# Replacements in an antibody Fv against a barstar domain-containing protein

Target, a barstar (barnase inhibitor) domain-containing protein: MTNHVIINGNHIHDISSFYEEINRVFMAEEDWKIGCSLDAFNDLLYGGFGILNKTEQPVLIWTAIEKSKEALGYDATKAYYQQKIDAGPVFNTSFFEHKLTELMEGKGQTYFDIVIEIIAGHPEISLELQP

Starting Fv: VH: QVQLQQSGPRLVRPSQTLSLTCAISGDSSKTRFVLYSWIRQSPSRGLEWLGRTDLPFSGSNDYAVSVKSRITVNPDTSRNQFTLQLNSVTPEDTALYYCARNSDDTDSFKFNYWGQGTLVTVSS VL: QSALTQPASVSGSPGQSITISCTGTSSDIGRSDYVTWYQQHPDKAPKVLLYYVNEHGSGVSSRFSGSKSGNTASLTISGLQAEDQADYHCSSADSSGNVVFGGGTKLTVL

The site included the target's helical residues L38, D39, D43, F95 and F96, and a loop carrying V90, F91 and N92. The heavy-chain CDRs supplied most of the starting contacts. Numbering is sequential along each chain rather than by an antibody scheme.

All structures were modeled, so every effect on binding is a prediction and not a measurement. Each step was compared with the parent sequence, the best design up to that point.

## Step 1

Applied to the starting Fv, heavy-chain F33T and light-chain G57R were predicted to be roughly neutral for binding. In CDR-H1, F33 had lain against target N92, F95 and F96, whereas the smaller threonine reached only F95. In CDR-L2, R57 formed a salt bridge with target D43. The pose shifted, and new polar contacts may have offset the lost packing. Neither replacement was kept.

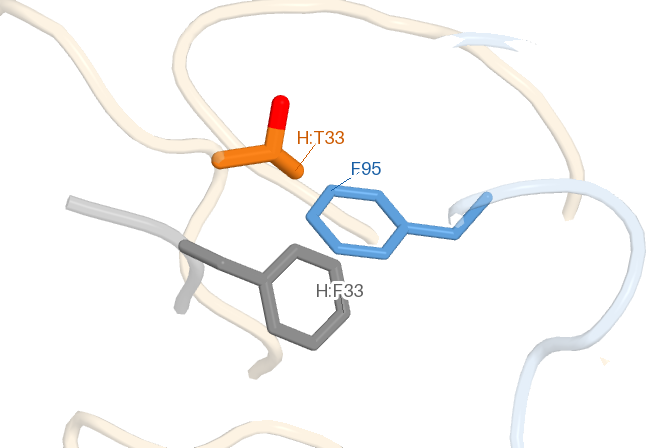
Heavy-chain F33T near target F95, with the old binder laid onto the new pose (old side chain gray, new one orange, target residues blue). Dashes in these pictures mark polar contacts in a single prediction; the text goes by what most predictions agree on, which may be fewer bonds.

## Step 2

With heavy-chain F33P and D107P, predicted binding improved. P33 still rested on target F95 and F96. In CDR-H3, D107 had only grazed target F91, while proline packed against V90 and F91, plausibly suiting that nonpolar surface better than a carboxylate. Heavy-chain L35 also took up contact with target N92. Both prolines were carried forward.

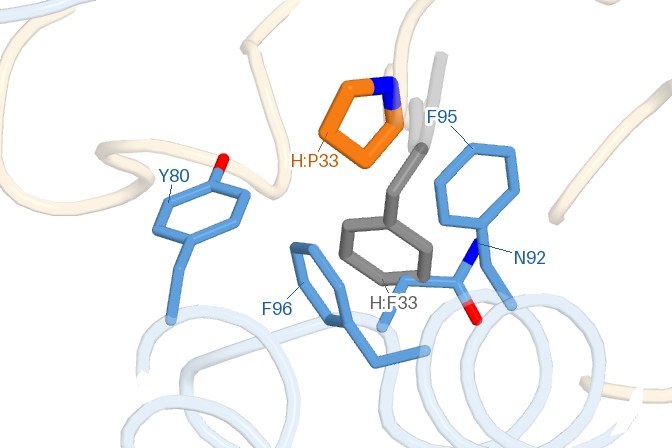
Heavy-chain F33P with target Y80, N92, F95 and F96.

## Step 3

Heavy-chain D105L with light-chain Y34I was computed to be strongly unfavorable for binding. D105 in CDR-H3 had made a salt bridge with target K84 and a hydrogen bond to Y80, neither possible for a leucine side chain. Y34 in CDR-L1 had covered target V90. The variant could not be placed reliably, so its contacts were unknown, and the parent sequence stayed.

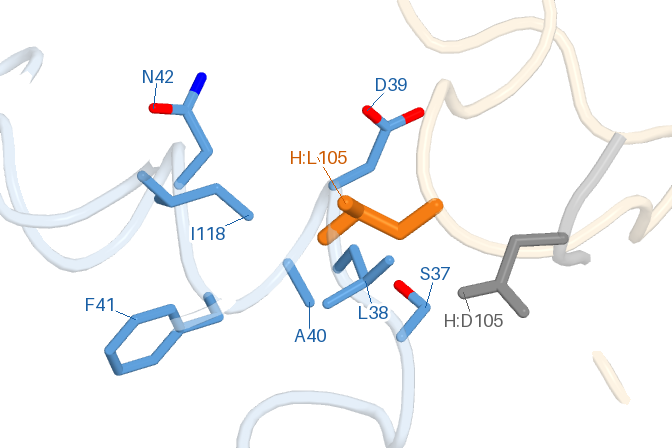
Heavy-chain D105L, laid onto the earlier design's pose, near target S37, L38 and D39.

## Step 4

Swapped into the parent sequence, heavy-chain R32Y and F109P boosted predicted binding. R32 had formed a salt bridge with target D39. Tyrosine hydrogen-bonded to it instead, kept the L38 contact and reached I118. In CDR-H3, P109 settled against target V90, where phenylalanine had found no steady partner. The added nonpolar contact at either position may have helped, and both replacements were retained.

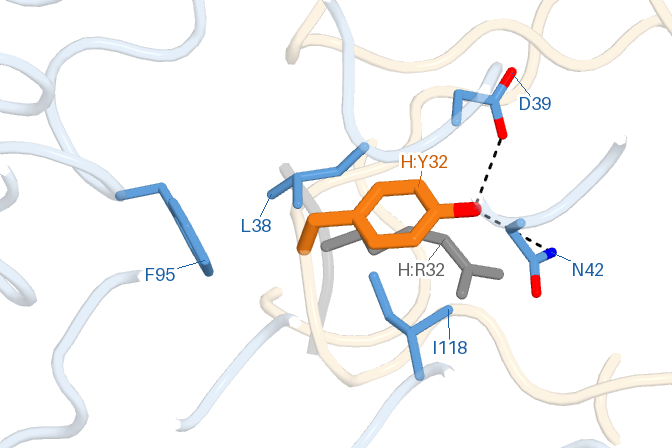
Heavy-chain R32Y among target L38, D39, N42, F95 and I118.

## Step 5

The binder was altered by heavy-chain R101Y and light-chain G57Y, and its modeled grip loosened. R101 in CDR-H3 had paired with target D39, but tyrosine made no lasting contact. Light-chain Y57 gained a hydrogen bond to target D43 while heavy-chain Y113 lost its own. Removing a positive charge beside this acidic helix was a likely cost. The pair was dropped.

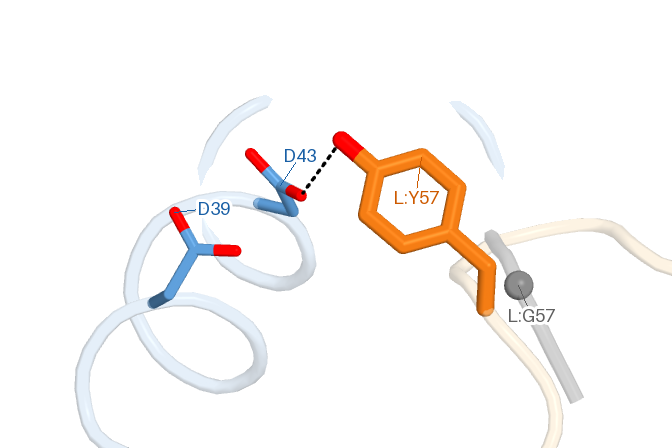
Light-chain G57Y beside target D39 and D43.

## Step 6

Heavy-chain F57Y and D105E were predicted to be detrimental to binding. In CDR-H2, tyrosine lay on target F95 as phenylalanine had. The longer E105 preserved the aspartate's contacts with target S37, L38 and K84 and added a hydrogen bond to Y80. These contacts did not explain the decline, and neither replacement was adopted.

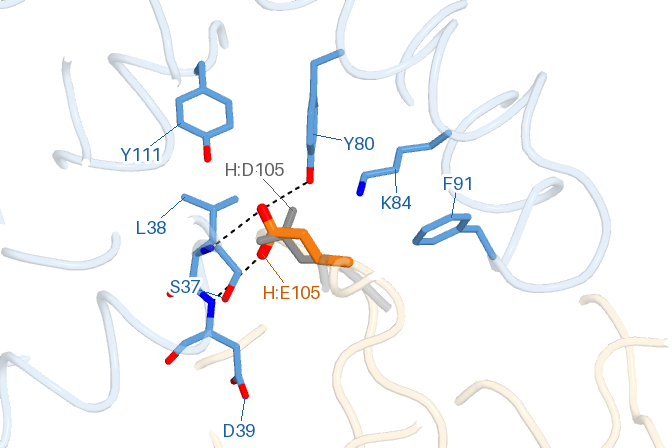
Heavy-chain D105E with target S37, L38, Y80 and K84.

## Step 7

With heavy-chain T31S and Y32R, predicted binding held about steady. Position 31 traded packing against target E117 for a hydrogen bond to it. The restored arginine touched target L38, N42 and I118 but lost the tyrosine's bond to D39. Position 32 therefore seemed to accept either large side chain. The parent sequence kept T31 and Y32.

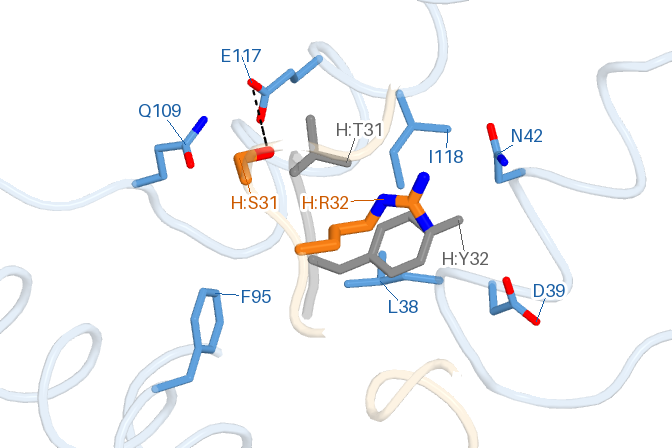
Heavy-chain Y32R and T31S near target L38, D39, N42, E117 and I118.

## Step 8

Heavy-chain F57M with T106L was computed to be unfavorable for binding. Methionine maintained contact with target F95, and L106 leaned on target S37, which threonine had merely brushed. Losing an aromatic partner for F95, or placing leucine against a polar serine, could have been responsible. Both were discarded.

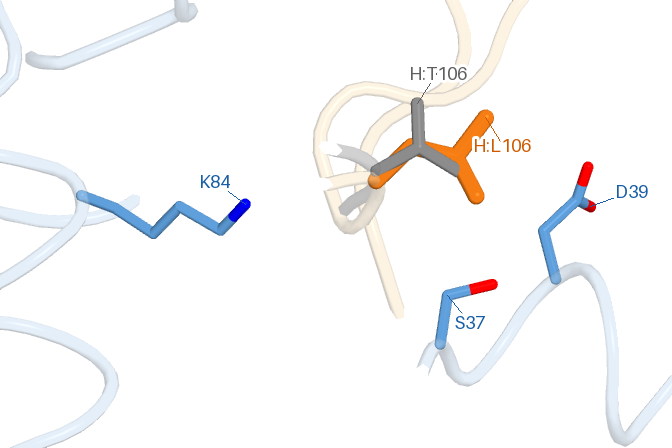
Heavy-chain T106L beside target S37, D39 and K84.

## Step 9

Introduced into the parent sequence, heavy-chain N102R and light-chain H56R greatly boosted predicted binding. N102 in CDR-H3 had lacked a stable contact, whereas arginine hydrogen-bonded to the backbone of target V90. Heavy-chain R52 also gained a bond to the backbone of target P89, suggesting that long donors suited this loop's carbonyls. Light-chain H56 had skimmed target K33, and R56 found no consistent partner, though its charge might have complemented the acidic target. Both were carried forward, with their separate shares unresolved.

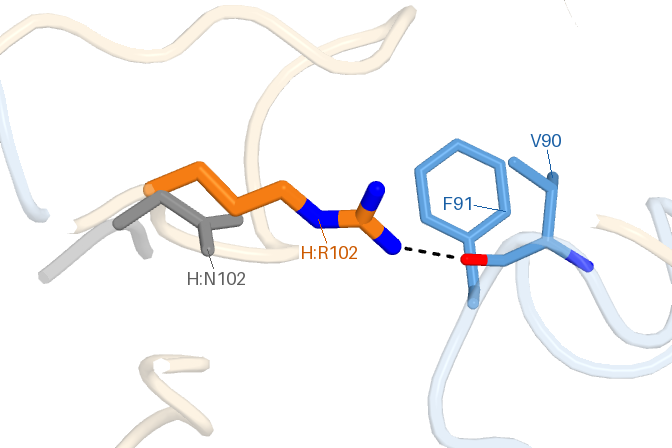
Heavy-chain N102R with target V90 and F91.

## Step 10

The binder received heavy-chain R52I and N112T, and its modeled grip stayed much as it was. Isoleucine in CDR-H2 gave up the arginine's bonds to the backbone of target P89 and V90, and T112 lost marginal contacts with target D39 and D43. Either these mattered little, or a new contact between heavy-chain F57 and target H98 compensated. The parent sequence was unchanged.

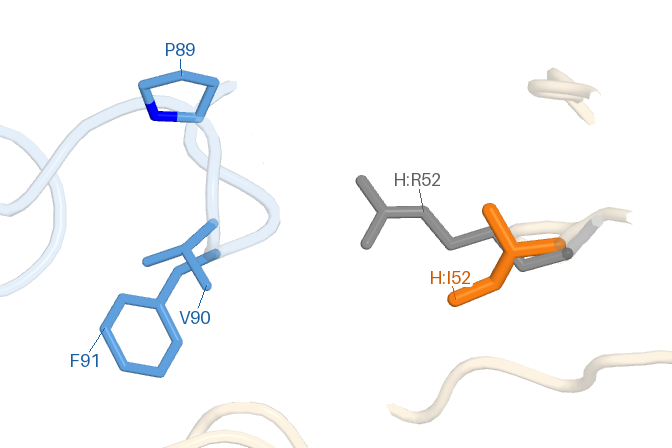
Heavy-chain R52I near target P89, V90 and F91.

## Step 11

Applied together, heavy-chain R102T and D104F were predicted to be highly detrimental to binding. The short threonine no longer reached the backbone of target V90. F104 packed among target L38, F95 and F96 but forfeited the aspartate's bond to the N92 backbone, and heavy-chain Y32 let go of target D39. Hydrophobic bulk apparently could not replace these polar links, and the pair was rejected.

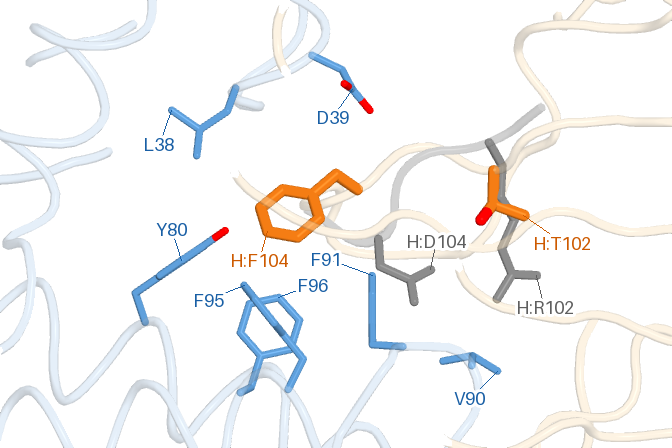
Heavy-chain D104F and R102T with target L38, D39, V90, F91, F95 and F96.

## Step 12

With heavy-chain P107M and S108F, predicted binding weakened sharply. P107 had lightly touched target K84 and F91, while methionine lay against Q83. F108, like serine, only grazed target F91. The contacts hardly accounted for so large a loss, though removing proline and adding bulk may have strained CDR-H3. Neither was kept.

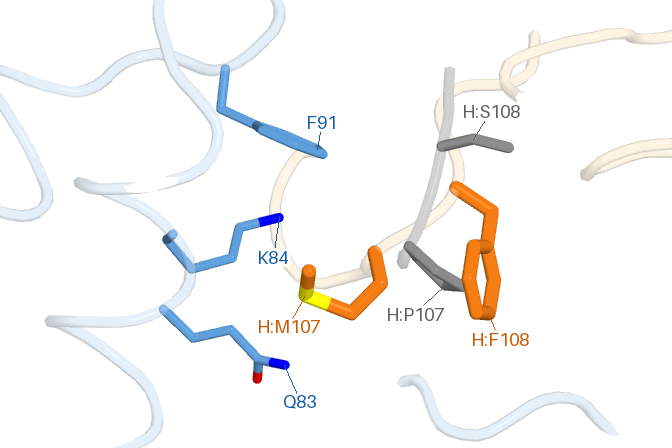
Heavy-chain P107M and S108F near target Q83, K84 and F91.

## Step 13

Heavy-chain D54S with P109D was computed to be unfavorable for binding. Serine in CDR-H2 preserved the hydrogen bond to target N92, but D109 lost the proline's packing on target V90. A charge probably suited that valine poorly, and heavy-chain S103 and D104 also shed contacts. The parent sequence stood.

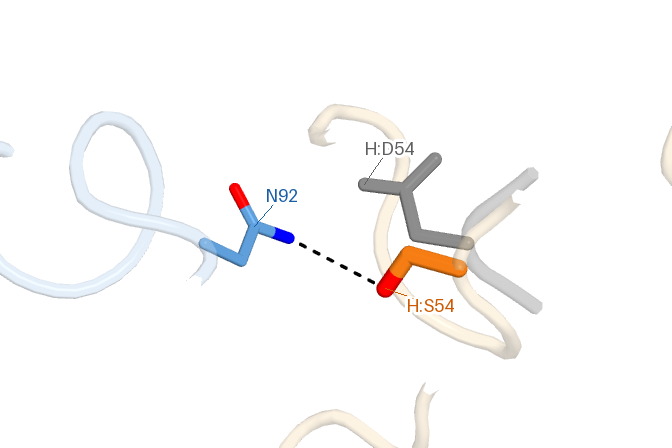
Heavy-chain D54S beside target N92.

## Step 14

Swapped into the parent sequence, heavy-chain D54Q and Y113K did not appreciably alter predicted binding. Glutamine, like aspartate, hydrogen-bonded to target N92. At the end of CDR-H3, lysine lost the tyrosine's packing and hydrogen bond with target D43 without forming a salt bridge, which suggested that this contact was dispensable. The replacements were not retained.

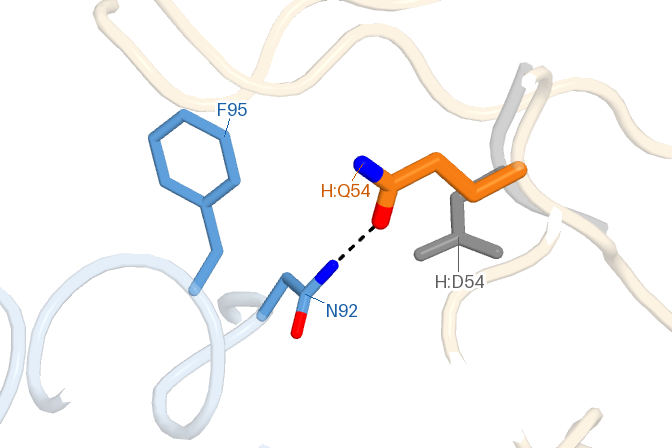
Heavy-chain D54Q with target N92 and F95.

## Step 15

The binder was altered by heavy-chain D104Y and light-chain G97F, and its modeled grip loosened greatly. Y104 still met target F91 and F96 but lost the bond to the N92 backbone. F97 in CDR-L3 pressed on target P89 and V90, which glycine had scarcely reached. The pose shifted, perhaps to accommodate the rings, and heavy-chain Y32 lost its bond to target D39. The pair was dropped.

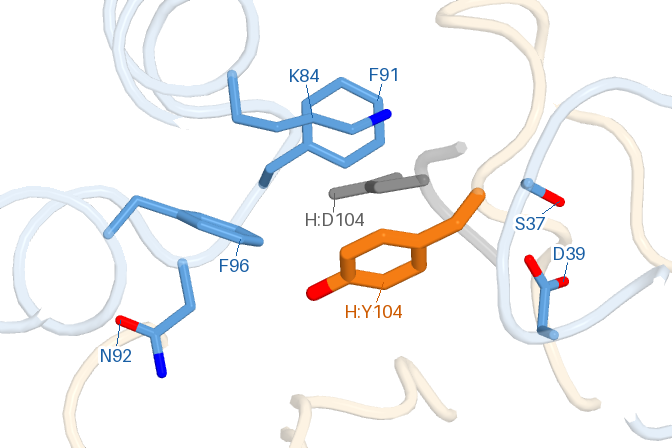
Heavy-chain D104Y near target D39, K84, F91, N92 and F96, with the old binder laid onto the new pose.

## The best design

The design from step 9 ranked highest, with a confidently modeled interface and far better predicted binding than the start. It carried heavy-chain R32Y, F33P, N102R, D107P and F109P, plus light-chain H56R.

Final Fv: VH: QVQLQQSGPRLVRPSQTLSLTCAISGDSSKTYPVLYSWIRQSPSRGLEWLGRTDLPFSGSNDYAVSVKSRITVNPDTSRNQFTLQLNSVTPEDTALYYCARRSDDTPSPKFNYWGQGTLVTVSS VL: QSALTQPASVSGSPGQSITISCTGTSSDIGRSDYVTWYQQHPDKAPKVLLYYVNERGSGVSSRFSGSKSGNTASLTISGLQAEDQADYHCSSADSSGNVVFGGGTKLTVL

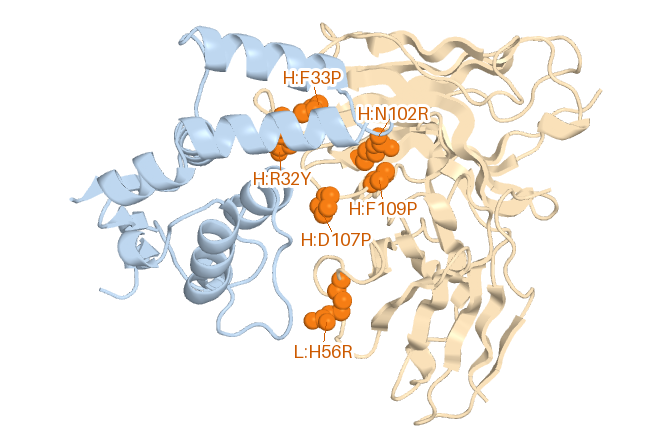
The final complex, with the target pale blue, the binder pale orange and side chains differing from the start as orange spheres.

## What the target wants from a binder

Because replacements came in pairs, these preferences were inferred. Around target L38 and D39, the predictions favored heavy-chain R101 for a salt bridge, D105 for bonds to the backbone, and tyrosine or arginine at 32. Along target V90 to N92, they favored a long donor at heavy-chain 102, aspartate at 104, prolines at 107 and 109, and a hydrogen-bonding residue at 54. Target F95 and F96 were best served by nonpolar packing, with heavy-chain P33 on both and F57 on F95.

The predictions disfavored variants that removed heavy-chain R101 or R102, put an aromatic ring at 104, enlarged residues 105 to 108, or placed an acid at 109, even when new contacts appeared.